User: How can a nanobody grip a largely helical protein surface that mixes greasy side chains with charged and polar groups, which are costly to strip of water? My target is a uracil-DNA glycosylase-like domain-containing protein from Gammaproteobacteria.

Target sequence: MNVLDEIRQCRICHDSLPLGANPTIQGNNNARILIAGQAPSKNVHLTNKPFNDASGVRLRSWLNVDEESFYNPNIFAIVPMAFCYPGKGKSGDLAPPSICAQTWREELLNYFNQIELTIVIGQYAQHYHFTNFISVTEQTKQWEILLPKMIALPHPSPRNRHWLQKNTWFERDVIPTLQTTTHKIITKIK

Starting nanobody: QVQLVESGGGLVQAGGSLRLSCAASGSGGRSFNMGWYRQAPGKQRDFLAVIWDGGDTKYADSVKGRFTISRDNAKNTAYLQMNSLKVEDTAVYYCAAAAAGFDTDIYWGQGTQVTVSS

Backbone model:
Amino acid sequence: MNVLDEIRQCRICHDSLPLGANPTIQGNNNARILIAGQAPSKNVHLTNKPFNDASGVRLRSWLNVDEESFYNPNIFAIVPMAFCYPGKGKSGDLAPPSICAQTWREELLNYFNQIELTIVIGQYAQHYHFTNFISVTEQTKQWEILLPKMIALPHPSPRNRHWLQKNTWFERDVIPTLQTTTHKIITKIK
Amino acid sequence: QVQLVESGGGLVQAGGSLRLSCAASGSGGRSFNMGWYRQAPGKQRDFLAVIWDGGDTKYADSVKGRFTISRDNAKNTAYLQMNSLKVEDTAVYYCAAAAAGFDTDIYWGQGTQVTVSS
């Protein structure tokens, strides 16, 4: 039994989560691209399919990948900071419970030992993966020096439209290079 | 703790050349992407060039053809050869490094002044 199988059976938070434990994670130890997300949305919880929501549509567009590639566990490891839907707050989903990363994340990242690109989405994953994290905007601006190994992205939620309107350099300058980097990795696998 | 020290800045006439160095210490044998940025008075810090761990390079359009980044892995040092300097190149120049792997932060030097006079 590998760490992914153990995570899928995790029930640590079951009694405290509004919809109970239903861990969502994708990948195997052949994966070359790791997506470090925040936590499952309600629709991801209900379908157990990572990024099966509007954020996923935008993310796949930013990567310029189809669903066949995105859901191929030999290409993409999809590993949110918390694997279970955390519930709703006043302005969106609640923060990922810290116990989830404390329990699983170190062993999980060691399991994915062939990663060529780590895509770190949003403040919670960026706070974990970058020791000098200040803000999503500042971290995203560092894309040139971080590639091809790492990149920080804003959350692809449709609710984040204002940020995209203020930061037009992101889709103009960052996304094309991210697409090229992603494509090079995928073509080496195929 | 990784520390970066820039050197080679100074005063130069327009059309001249300078070579900046960035020595990294405290790496523990780790590989880095290494890059150069600059910040002119009243402006944001701008990307200039990066040399990735595998040796590939990328340049900002504003310096392509005039600036060359290189590295000496044995010395953990990156270099920026700056030719055909213009008054507009006057800025504080910063070295940056990002470690390859999961331990990913960006380390910055304290900066070195480059002043290009006409």

Model: In general, by covering nonpolar surface while giving buried polar groups new partners. Every structure and binding outcome here is a computed prediction, not a measurement. Numbering runs sequentially along each chain. Each mutant alters the template, meaning the best nanobody so far.

User: Classify the effect of V50->T with W52->S on binding: increased, decreased or unchanged?

Model: About unchanged in the prediction, so the template stays. In CDR2, T50 rests against target I145 as valine does. S52 gives up tryptophan's hydrogen bonds to the target backbone at E144 and L147, and its packing against L147 and P148. New contacts may compensate: binder A96 meets target I145, and binder T104 pairs backbones with target T131.

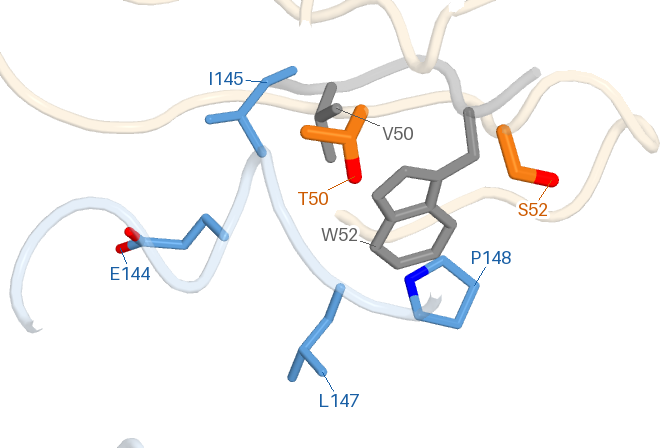
W52->S and V50->T beside target E144, I145, L147 and P148, with old side chains gray, new ones orange and target residues blue. Dashes in these pictures mark polar contacts in a single prediction; a bond that most other predictions lack is treated as absent in the text.

User: True or false: N33->T with K58->T would outperform the template.

Model: False; it is predicted to underperform. Binder N33, in CDR1, hydrogen-bonds to the target backbone at I145 and L147, whereas T33 only grazes target Q123 and Y124 in a different pose. T58 loses target W143. Asparagine may help position the nanobody, but either substitution could be responsible.

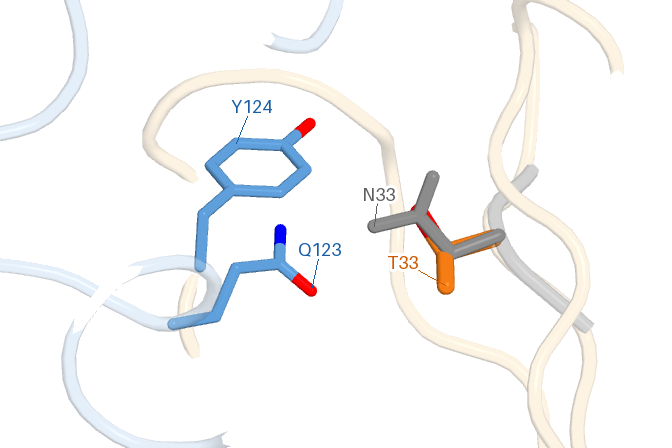
N33->T near target Q123 and Y124, with the old binder laid onto the new pose.

User: Does V50->L with D105->R gain or lose affinity?

Model: It loses much of its predicted affinity. In the template, V50 touches target I145 and D105 hydrogen-bonds to target T131 and N132. The mutant has no reliable placement, so its contacts cannot reveal the cause.

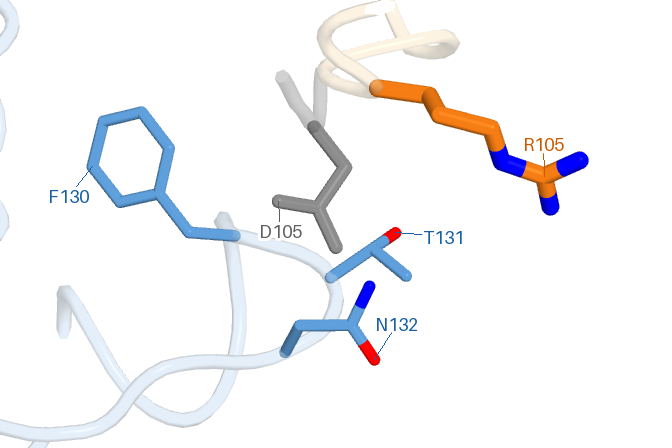
D105->R with target F130, T131 and N132.

User: How would you classify D105->L with I106->K?

Model: Predicted binding is sharply decreased, and the pose is uncertain. Binder I106 normally lies against target Q142, I145 and L146. A charge plausibly suits that largely nonpolar patch poorly, though D105's hydrogen-bonding side chain disappears too.

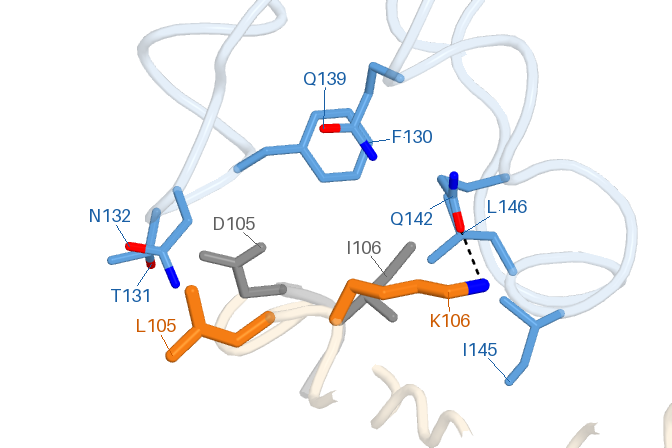
I106->K and D105->L with target T131, N132, Q142, I145 and L146.

User: True or false: G35->L with I106->L would bind better.

Model: False; it is expected to bind far worse, with no dependable pose. Binder G35 only brushes target I145, and there may be no room for leucine. Changing the branching of binder I106 could also spoil its fit.

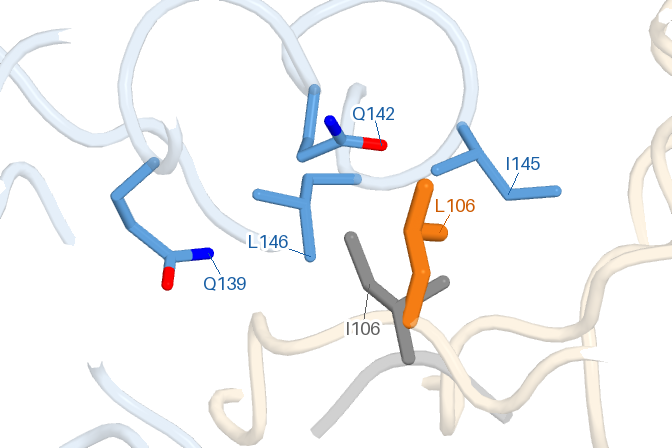
I106->L near target Q142, I145 and L146, with the mutant laid onto the template's pose.

User: Tell me whether V50->A with F102->L gains or loses affinity.

Model: It loses modelled affinity. L102 keeps phenylalanine's contact with target L109, and its backbone bonds to target H129. However, A50 scarcely reaches target E144 and I145, and binder I106 slips off I145. Poorer coverage of that isoleucine may explain the loss.

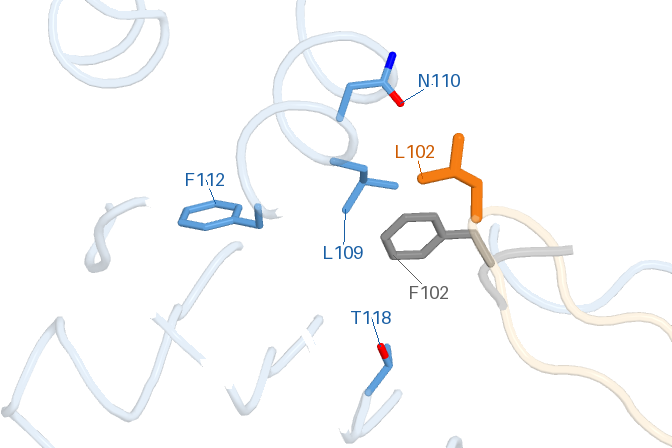
F102->L with target L109, N110 and F112.

User: Is binding increased, decreased or unchanged by F102->H with D103->H?

Model: Greatly increased in the prediction, and this mutant becomes the template. In CDR3, H102 retains target L109, adds N110 and bonds through its backbone to H129. Where D103 has no stable partner, H103 lies against target Y128 and bonds to its backbone. Both histidines hydrogen-bond to target E106. Supplying donors to that carboxylate while removing a nearby negative charge probably helps, though neither substitution is tested alone.

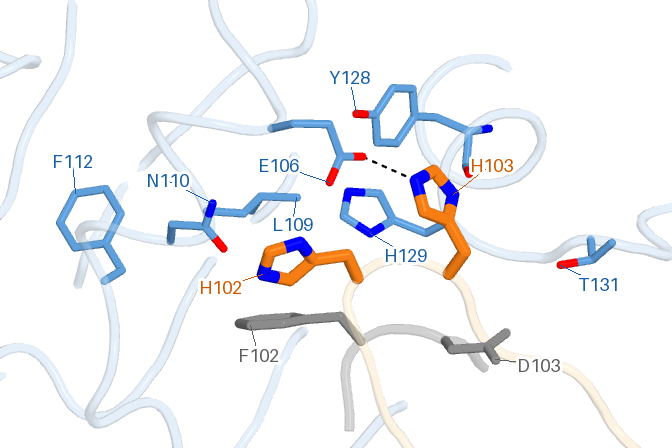
F102->H and D103->H with target E106, L109, N110, Y128 and H129.

User: True or false: A96->L with T104->Y would beat this template.

Model: False; computed binding is far weaker. L96 still touches target I145. Y104 keeps threonine's backbone bonds with target H129 and T131 and its contact with F130, while reaching L146 and M150. These contacts do not explain the drop.

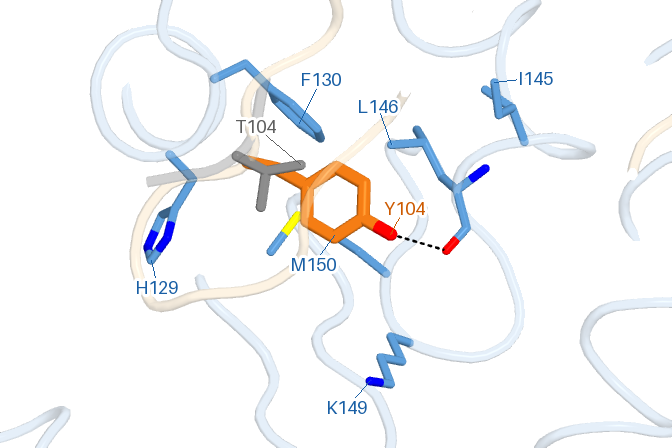
T104->Y with target H129, F130, L146 and M150.

User: Does D53->L with H102->I gain or lose affinity?

Model: It loses predicted affinity. L53 forfeits aspartate's salt bridge to target K149. I102 holds target L109 and H129 but loses N110 and the E106 hydrogen bond. Hydrocarbon side chains seem poor replacements for these polar pairings.

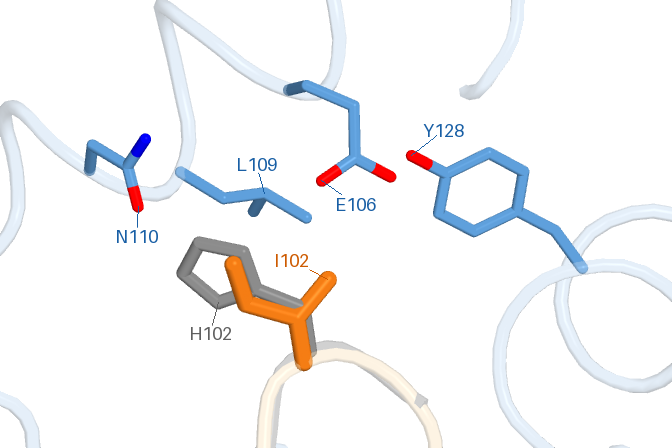
H102->I with target E106, L109 and N110.

User: Classify the effect of H102->G with H103->I.

Model: Modelled binding is decreased. G102 makes no lasting contact, and I103 rests on target Y128 and H129 without hydrogen bonds. Losing both bonds to target E106 is a likely cost, and binder W52 also stops packing against target L147 and P148.

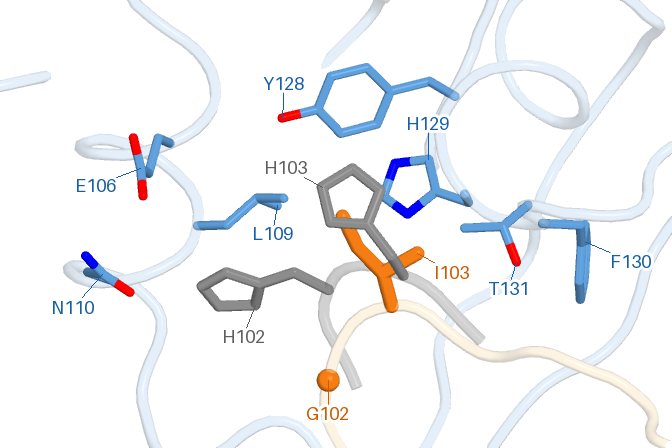
H103->I and H102->G with target E106, L109, Y128 and H129.

User: True or false: V50->I with A100->S would outperform the template.

Model: False; it is predicted to fall far short. I50 still meets target I145, and S100 adds a hydrogen bond to alanine's contact with target K149. Yet packing is lost between binder N33 and target I145, and between binder K58 and target W143. Extra bulk at position 50 may displace its neighbours.

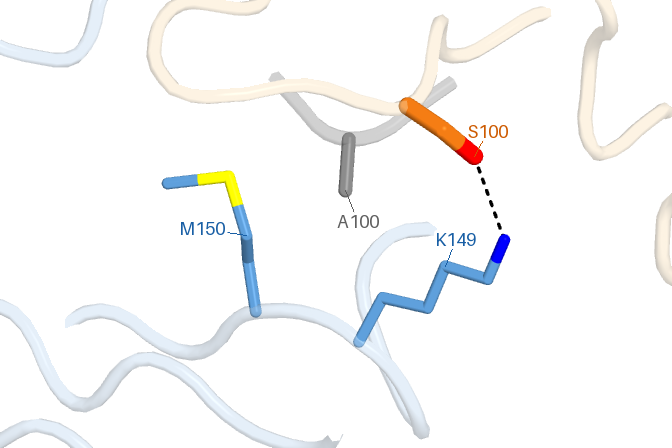
A100->S with target K149 and M150.

User: Tell me whether K58->L with D105->R gains or loses affinity.

Model: It gains predicted affinity and becomes the template, retaining both histidines. Like lysine, L58 lies against target W143 and E144, and an uncharged side chain may suit the tryptophan better. R105 drops aspartate's hydrogen bond to target T131 and only skims the surface. Binder V50 gains target E144, while binder A98 leaves target I145. Arginine's acceptance here casts suspicion on V50->L in their earlier pairing.

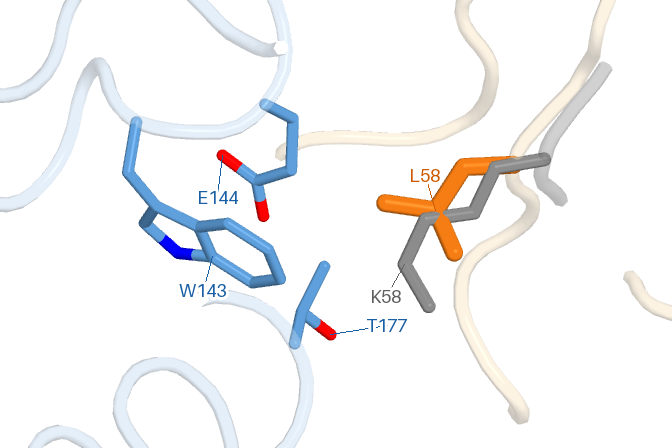
K58->L with target W143, E144 and T177.

User: How does N33->H with V50->L affect binding?

Model: Expected binding is greatly decreased, and no trustworthy pose emerges. Both substitutions enlarge side chains that touch target I145, so crowding is plausible. Histidine may also fail to reproduce N33's bonds to the target backbone.

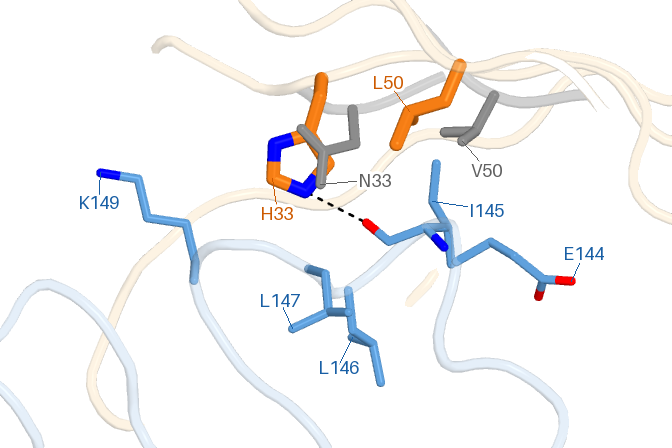
N33->H and V50->L with target E144, I145 and L147.

User: True or false: N33->Y with H103->R would bind better.

Model: False; predicted binding is much weaker. Y33 trades the bonds to target I145 and L147 for contact with K149. R103 keeps target Y128 but loses E106. Binder D53's salt bridge and binder W52's bond to target E144 also vanish, suggesting that the disturbance spreads into CDR2.

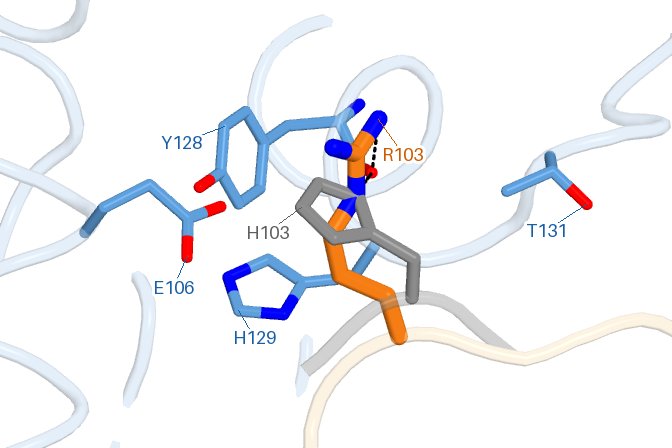
H103->R with target E106, Y128 and H129.

User: Does R30->S with A100->I gain or lose affinity?

Model: It gains computed affinity and becomes the template. Neither residue at binder position 30 steadily touches the target. I100 keeps alanine's contacts with target K149 and M150 and extends to L146, while binder A98 replaces A96 against target I145. Fuller nonpolar packing is a plausible cause, although R30->S may contribute.

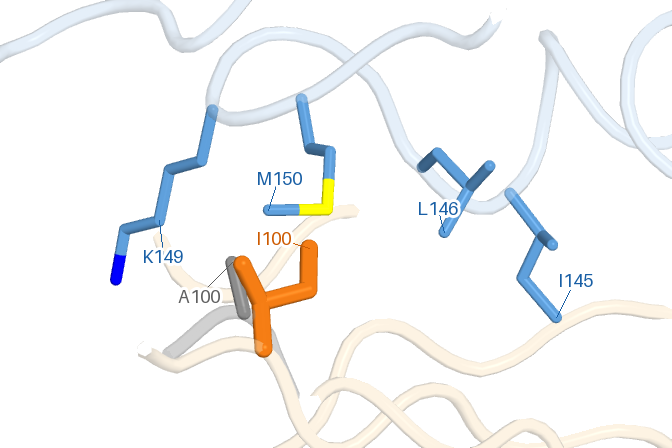
A100->I with target I145, L146, K149 and M150.

User: Which design is best overall?

Model: The one carrying R30->S, K58->L, A100->I, F102->H, D103->H and D105->R. It is predicted to bind far better than the start, with a confidently modelled interface.

Final nanobody: QVQLVESGGGLVQAGGSLRLSCAASGSGGSSFNMGWYRQAPGKQRDFLAVIWDGGDTLYADSVKGRFTISRDNAKNTAYLQMNSLKVEDTAVYYCAAAAIGHHTRIYWGQGTQVTVSS

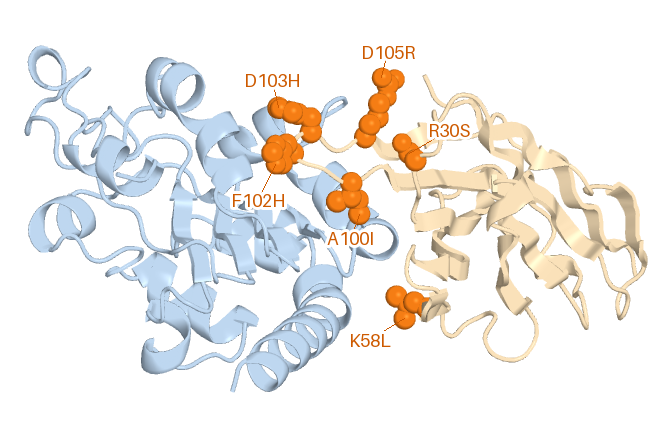
The final complex, with the target pale blue, the binder pale orange and side chains that differ from the start as orange spheres.

User: What does this target want from a binder?

Model: The predictions favor closely fitted nonpolar side chains around target W143, I145, L146 and M150, supplied by binder V50, L58, I100 and I106. They also favor specific polar partners: binder N33 for the target backbone at I145 and L147, D53 for target K149, and H102 and H103 for target E106. Binder T104 pairs backbones with target H129 and T131, while binder W52 and D105 appear replaceable.

Because substitutions come in pairs, individual preferences remain inferences. Still, the predictions argue against replacing binder N33 or I106, enlarging V50 or trimming it to alanine, adding bulk at positions 35, 96 or 104, and leaving target E106 without its histidine partners.